Designing a nanobody against PaaD

The target is phenylacetic acid degradation protein PaaD from Pseudomonadota, possibly a single domain of it: MLSGDKASAALGMELQNVGAGTATLSMLVRRDMVNGHNIAHGGMVFSLADTAFACACNSHNVVNVAQSCHINFTRPALLGDVLTAKAVEVTRGRRSGVYDVRVENQDGKLVALFRGQCANLNENIVET

The starting nanobody, numbered sequentially rather than by an antibody scheme, is: QVQLVETGGGLVQAGGSLRLSCAASGRTDGIRVMAWFRQAPGTEREFVALIYRSGSAEYADSVKGRFVISRDNDKNMAYLQMNSLKSEDTAIYYCGAYAKVYDESSGRYLNKFYWGQGTQVTVSS

Modelled complex:
Amino acid sequence: MLSGDKASAALGMELQNVGAGTATLSMLVRRDMVNGHNIAHGGMVFSLADTAFACACNSHNVVNVAQSCHINFTRPALLGDVLTAKAVEVTRGRRSGVYDVRVENQDGKLVALFRGQCANLNENIVET
Amino acid sequence: QVQLVETGGGLVQAGGSLRLSCAASGRTDGIRVMAWFRQAPGTEREFVALIYRSGSAEYADSVKGRFVISRDNDKNMAYLQMNSLKSEDTAIYYCGAYAKVYDESSGRYLNKFYWGQGTQVTVSS
Repeated sequence: MLSGDKASAALGMELQNVGAGTATLSMLVRRDMVNGHNIAHGGMVFSLADTAFACACNSHNVVNVAQSCHINFTRPALLGDVLTAKAVEVTRGRRSGVYDVRVENQDGKLVALFRGQCANLNENIVET
Repeated sequence: QVQLVETGGGLVQAGGSLRLSCAASGRTDGIRVMAWFRQAPGTEREFVALIYRSGSAEYADSVKGRFVISRDNDKNMAYLQMNSLKSEDTAIYYCGAYAKVYDESSGRYLNKFYWGQGTQVTVSS
């Protein structure tokens, strides 16, 4: 999943683990990710959580696409933080699945909570 | 595993200088970034500086121009030269390392962040 993903590579995301319905990624918050107050733009945190979600929902060797995503930012991510996103499957059916992602910093403090719903392409393709 | 040991903390007068050292041991070949963080009483741990294996460095705004981070890749050492010290620099300084290490339980190389025990720096006015 992460191989060949130019966006995740450009942001320096590192895959730590992938399991059945799970994925863990890490990312260092760099200077080019932060505003003038050394706070990471929310989109950077979202991208990490979304990538972990994508890895988790595609971990079953079935092609899935994101259908909807929601994120709550609970703590600012700061320059120099190492963020860890852990995605876990909440539920999975034939047509879709729901995944929660927790993003934590190097101190174990919660930075964001993310929930994504993905759709199985083979089960949701509309016939011509 | 990576172990980190900080040395060089102590008491110093305002305007003075101090040099911190961090020695990494264990599975150090996977260390990608070495960093310094600090924590004053009643506050959260905050970023001070980091340095990539390449020698490129980043600094918190509060220390930029006064602190210099460096590393010796062969000795697995990171250093923090602290100049023009102020009372607000008083804190416990922690070495950190972001490293890719082999994890026996998963059979894979995983990225982990390791902390040292910290060394106290006290700046008297």

Every structure and outcome here is a computed prediction, with nothing measured in a lab.

The first candidate makes the binder substitutions R32K+L50V+Y52F. Arg32, in CDR1, forms a salt bridge with target Glu14, while Leu50 and Tyr52, in CDR2, rest against target Leu28. Predicted binding is weaker, so the starting design stays. The variant cannot be placed reliably on the target. Trimming both side chains beside Leu28 may loosen the fit, but no single substitution can be blamed.

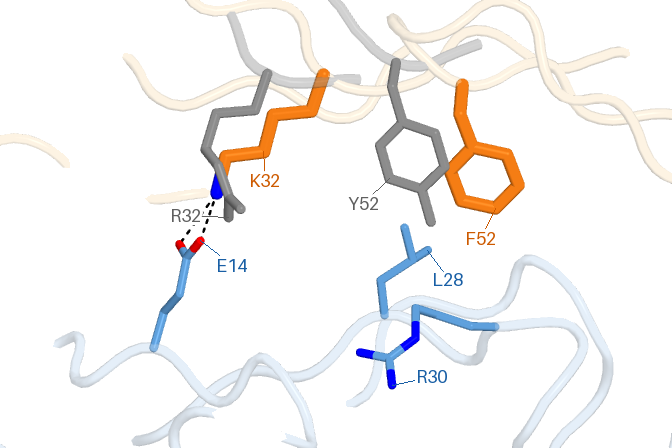
Y52F and R32K near target Glu14, Leu28 and Arg30, with old side chains in gray, new ones in orange and target residues in blue. These views use one predicted model apiece and draw its polar contacts as dashes; the text follows the consensus of the predictions, so the two can differ.

R32S+Y109F+F113L changes the same arginine and two CDR3 residues. Tyr109 grazes target Gln16, and Phe113 lies against target Val82 and Gln106. The combination is predicted to impair binding and is dropped. Its contacts are uncertain, though serine cannot form a salt bridge and leucine lacks phenylalanine's flat face, and either loss could matter.

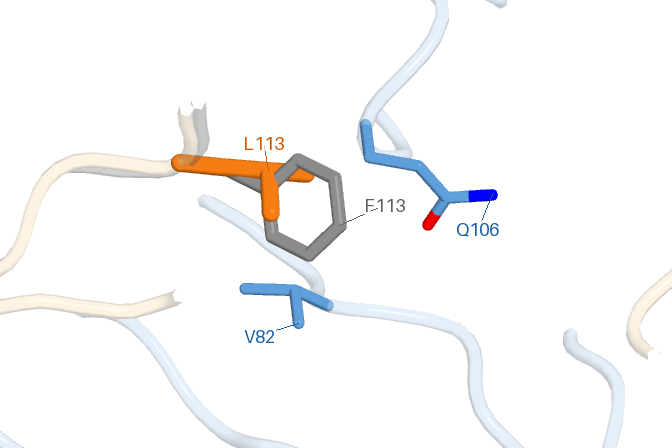
F113L beside target Val82 and Gln106, with the variant laid onto the earlier design's pose.

K112G removes a CDR3 side chain that only brushes target Gln16. Predicted affinity is lower, and lysine stays. No dependable bound structure emerges. Since so little contact is at stake, one possibility is that glycine makes the loop too flexible to hold its neighbors in place.

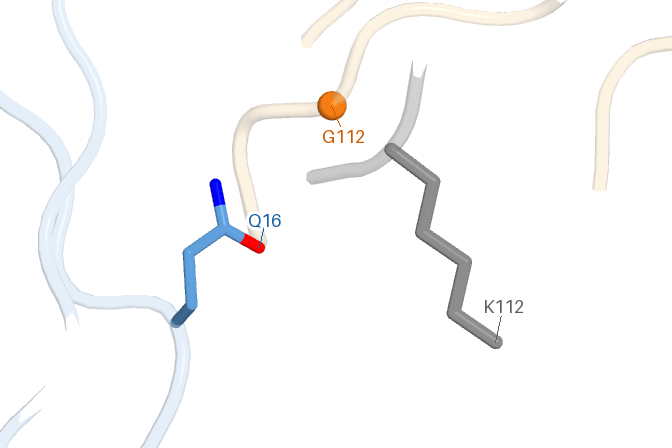
K112G beside target Gln16.

Y98H+L110H+N111A also lies in CDR3. Tyr98 hydrogen-bonds to target Ser26 and touches Val82, Leu110 meets target Gln16 and Asn17, and Asn111 contacts target Glu14 and Gln16, with a backbone hydrogen bond to the latter. This candidate has weaker predicted binding than the start and is set aside. Its placement is unresolved, but shrinking two side chains and making the third more polar plausibly costs packing.

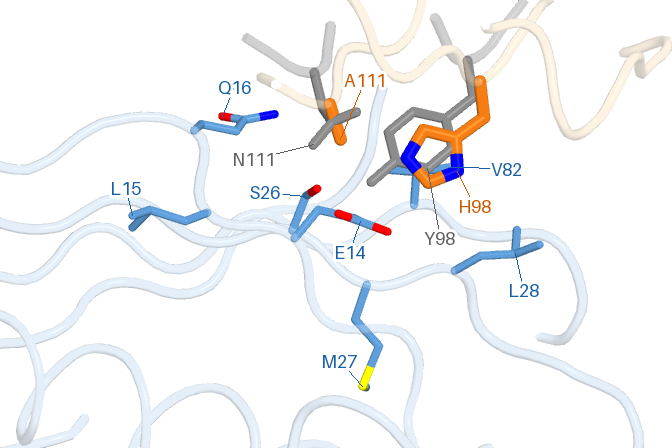
N111A and Y98H among target Glu14, Gln16, Ser26, Leu28 and Val82.

F113Y adds a hydroxyl to the binder ring that sits against target Val82 and Gln106. It is predicted to improve binding greatly and gives the best design so far. Tyr113 touches the same two residues, while binder Leu50 eases away from target Leu28 and binder Tyr98 loses its packing against target Ser26. These contacts do not explain the gain. A ring with a polar tip may simply suit a site shared by a hydrophobic valine and a polar glutamine.

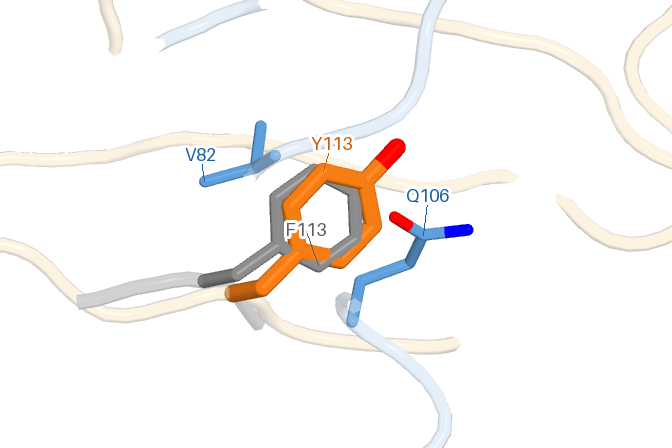
F113Y against target Val82 and Gln106.

With Tyr113 in place, the next candidate is R32L+L50T+E58Q. Binder Arg32 and Glu58 form salt bridges with target Glu14 and Arg31 respectively, and Leu50 lightly touches target Leu28 and Gly80. Predicted affinity is far lower, and none of the three is kept. The complex is too uncertain to read, but neutralizing the binder's side of both salt bridges at once is a plausible cause.

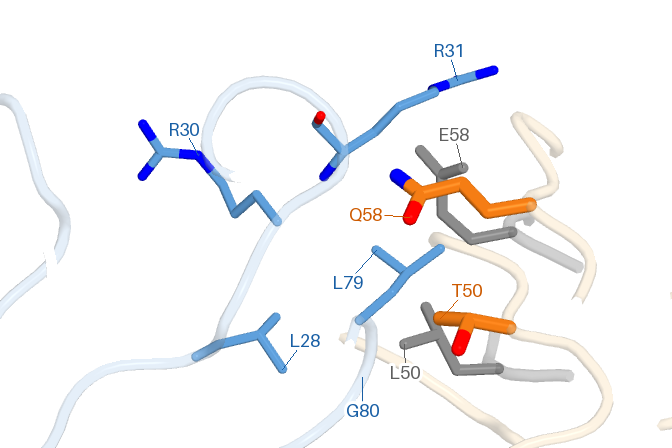
E58Q and L50T near target Leu28, Arg31, Leu79 and Gly80.

Y98W+L110I replaces the tyrosine that hydrogen-bonds to target Ser26 and leans on Val82, along with the leucine beside target Gln16. Predicted binding is stronger, and both substitutions carry forward. Trp98 spreads across target Glu14, Ser26, Met27, Leu28 and Val82, while Ile110 keeps the Gln16 contact. Elsewhere, binder Arg32 gains packing against target Glu14, and binder Asp61 gains a hydrogen bond to target Asn38. The larger ring's coverage of the target's strands probably outweighs the lost Ser26 hydrogen bond, although this pair alone cannot show that.

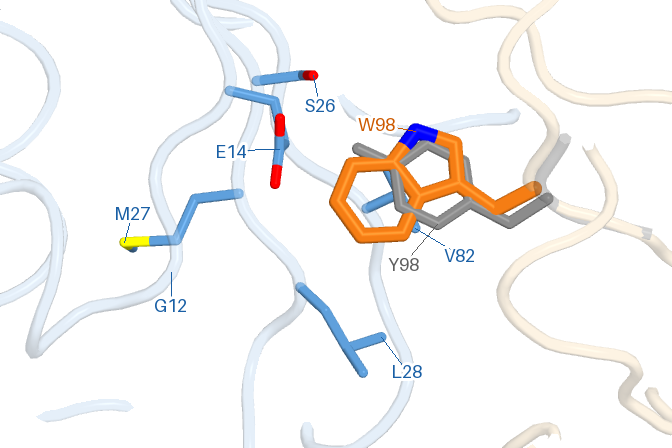
Y98W among target Glu14, Ser26, Met27, Leu28 and Val82.

In R32K+Y52L+E104D, the outgoing arginine pairs with target Glu14, the tyrosine rests on target Leu28, and the CDR3 glutamate has no lasting target contact. Predicted affinity is higher, making this the best design so far. Lys32 and Leu52 only skim their respective partners, and Asp104 still makes no steady contact. The contacts offer no explanation for the gain, but they suggest that this design can do without the Glu14 salt bridge.

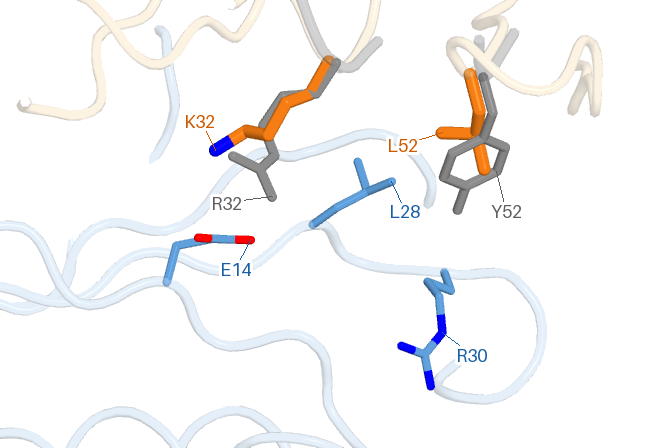
R32K and Y52L near target Glu14, Leu28 and Arg30.

Y109W+Y113L exchanges two binder tyrosines, the first just reaching target Gln16 and the second seated on target Val82 and Gln106. The pair is predicted to impair binding severely and is discarded. No trustworthy arrangement is available to inspect. Leucine at 113 has now appeared in two weaker candidates, which hints that the ring matters, though the bulk of Trp109 could also contribute.

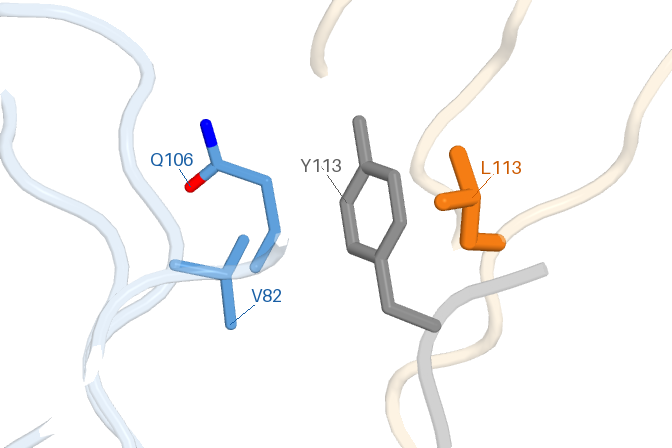
Y113L beside target Val82 and Gln106.

Y59A+Y113D changes that same ring on target Val82 and Gln106, together with CDR2 Tyr59, whose backbone hydrogen-bonds to target Arg31. Predicted binding is much weaker, so both tyrosines remain. The binding geometry is again unclear. Alanine can still offer a backbone hydrogen bond, so suspicion falls more on the short, charged aspartate replacing a ring next to valine.

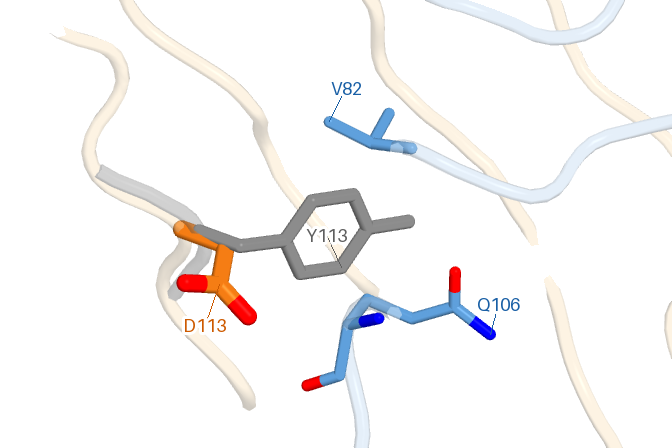
Y113D beside target Val82 and Gln106, with the variant laid onto the earlier design's pose.

K112P replaces a binder lysine that now has no consistent contact with the target. Predicted affinity is essentially unchanged, and the substitution is not adopted. Proline makes no steady contact either, though binder Arg108 gains a hydrogen bond to the backbone of target Val18. Tolerance of proline, after the setback with glycine in the starting design, fits the idea that loop flexibility matters more here than charge.

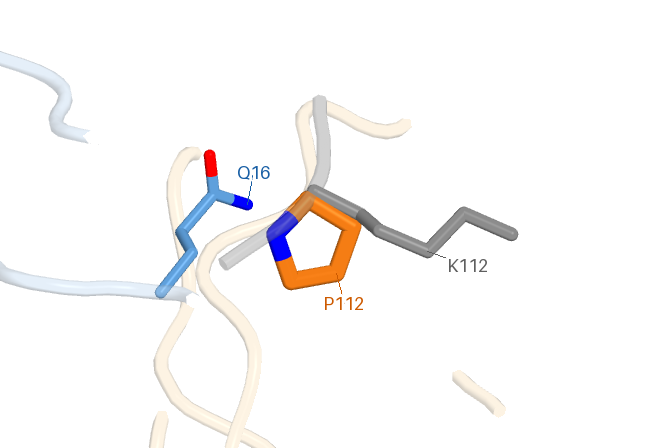
K112P near target Gln16.

Next comes Y59D+R108K+N111D. Tyr59 bonds through its backbone to target Arg31, Arg108 grazes target Val18, and Asn111 sits loosely by target Glu14, Leu15, Gln16 and Ser26. The set is predicted to impair binding and is left behind. Asp59 preserves the backbone bond, Lys108 hydrogen-bonds to target Asn17, and Asp111 gains packing and a backbone hydrogen bond with target Gln16. However, Asp111 also brings a negative charge close to target Glu14, and that repulsion may outweigh the added contacts.

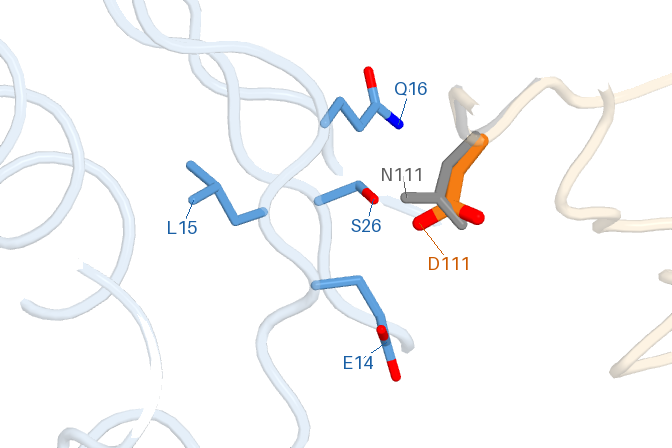
N111D among target Glu14, Leu15, Gln16 and Ser26.

K32R+L50T+I110S alters a lysine in faint contact with target Glu14, a leucine at the edge of target Leu28 and Gly80, and an isoleucine pressed against target Gln16. Predicted affinity is lower, so the best design so far stands. Arg32 restores the salt bridge, but Thr50 no longer reaches Leu28 and Ser110 hardly meets Gln16. The recovered charge pair apparently does not make up for trading two hydrophobic side chains for small polar ones.

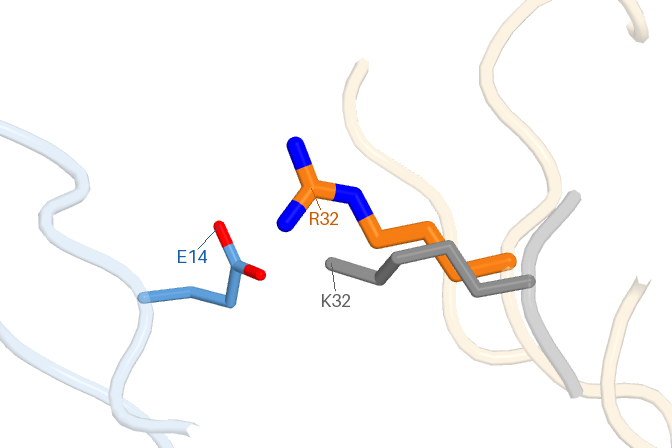
K32R beside target Glu14.

V33L+Y59R+N111S involves all three CDRs. Val33 brushes target Leu28, Tyr59 holds its backbone bond to target Arg31, and Asn111 lies loosely near target Gln16 and its neighbors. Predicted binding is about the same, and nothing is carried forward. Leu33 settles against Leu28, Arg59 keeps the backbone bond, and Ser111 hydrogen-bonds to Gln16 through both backbone and side chain. Binder Lys32 also gains a salt bridge to target Glu14, and binder Glu58 meets target Leu79. Extra contacts evidently need not raise predicted affinity.

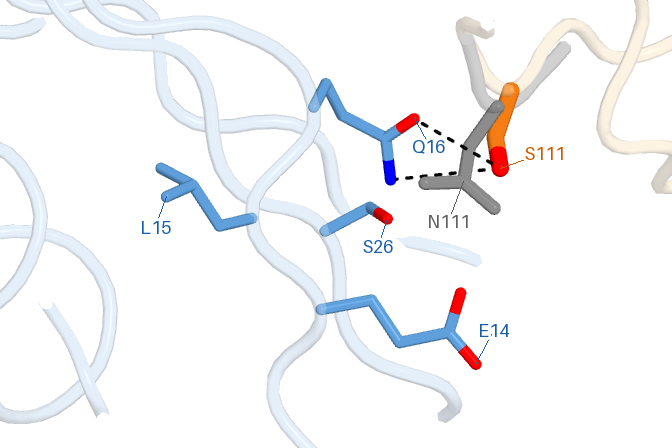
N111S among target Glu14, Leu15, Gln16 and Ser26.

I110F+K112Y puts rings in place of the isoleucine on target Gln16 and the lysine with no steady partner. There is no clear change in predicted affinity, so neither is retained. Phe110 covers target Gln16 and Asn17, while Tyr112 just reaches Gln16. Position 110 seems to accommodate several large hydrophobic shapes.

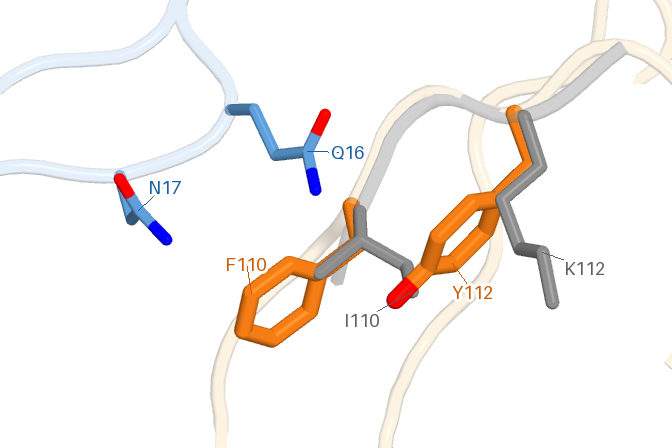
I110F and K112Y near target Gln16 and Asn17.

Y109E swaps the binder tyrosine that grazes target Gln16 for an acid. Predicted binding holds roughly level, and tyrosine stays. Glu109 makes the same marginal contact, which probably explains why so large a chemical change matters so little.

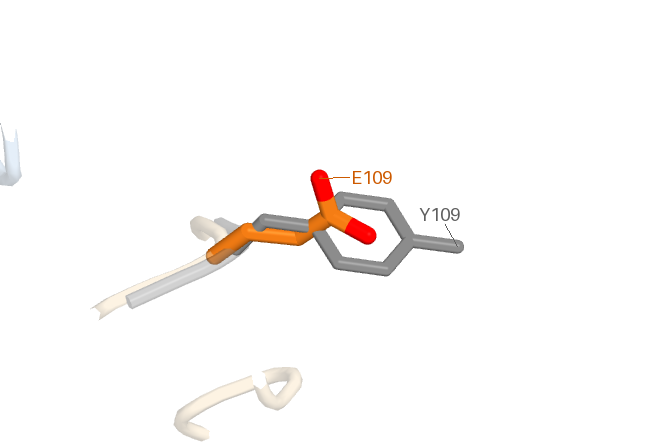
Y109E, with no target residue close enough to be drawn.

W98Y returns tyrosine to the position where tryptophan spans target Glu14, Ser26, Met27, Leu28 and Val82. Predicted affinity is far lower, and tryptophan is kept. Tyr98 recovers the Ser26 hydrogen bond but packs only against Val82. Binder Ile110 loses its packing with target Gln16, and binder Trp115 loses a hydrogen bond to the backbone of target Gln106. A new salt bridge from binder Lys32 to target Glu14 and contact from binder Asn111 to target Gln16 do not compensate. This single substitution isolates the value of Trp98, most likely through its broad coverage of the strands.

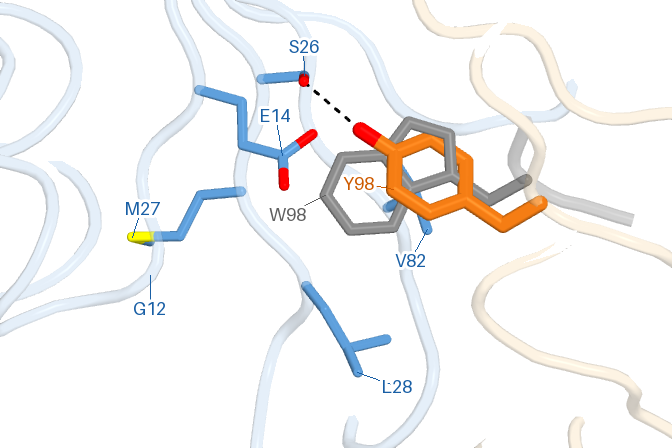
W98Y among target Glu14, Ser26, Met27, Leu28 and Val82.

The best design overall carries R32K+Y52L+Y98W+E104D+L110I+F113Y. Its interface is modelled with confidence, and its predicted binding is far stronger than that of the start.

Its sequence is: QVQLVETGGGLVQAGGSLRLSCAASGRTDGIKVMAWFRQAPGTEREFVALILRSGSAEYADSVKGRFVISRDNDKNMAYLQMNSLKSEDTAIYYCGAWAKVYDDSSGRYINKYYWGQGTQVTVSS

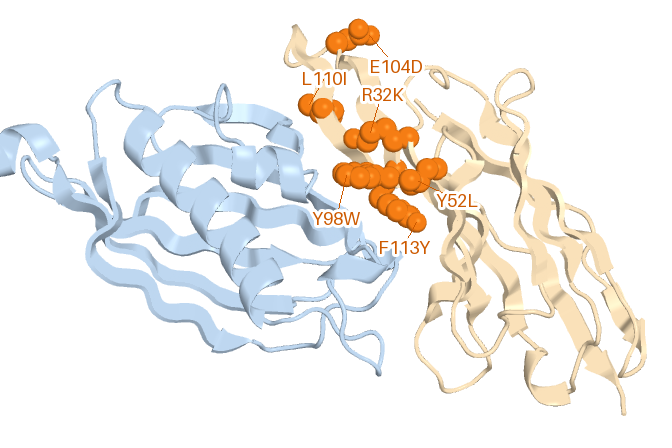
The whole final complex, with the target in pale blue, the binder in pale orange and the side chains that differ from the start as orange spheres.

Against PaaD, the predictions chiefly favor two aromatic residues in the binder's CDR3, each supported by a single substitution: tryptophan at 98, covering the target strands around Ser26, Leu28 and Val82, and tyrosine at 113, against target Val82 and Gln106. Less directly, they favor a large hydrophobic residue at 110 beside target Gln16.

The binder's framework supplies much of the remaining modelled interface, although these positions were never varied. Phe37 and Trp115 meet target Gln106, Phe47 lies on target Leu79 and Gly80, Glu44 and Arg45 pair with target Arg75 and Asp107 respectively, and Asp61 hydrogen-bonds to target Asn38. In CDR2, the charge of Glu58 and the backbone of residue 59 engage target Arg31. Binder positions 59 and 109 appear permissive, and a salt bridge from 32 seems optional.

The predictions argue against going back to tyrosine at 98 or placing glycine at 112. On the less certain evidence of combined substitutions, they also discourage a nonaromatic residue at 113, small polar residues at 50 and 110, neutralizing 32 and 58 together, and an acid at 111 next to target Glu14.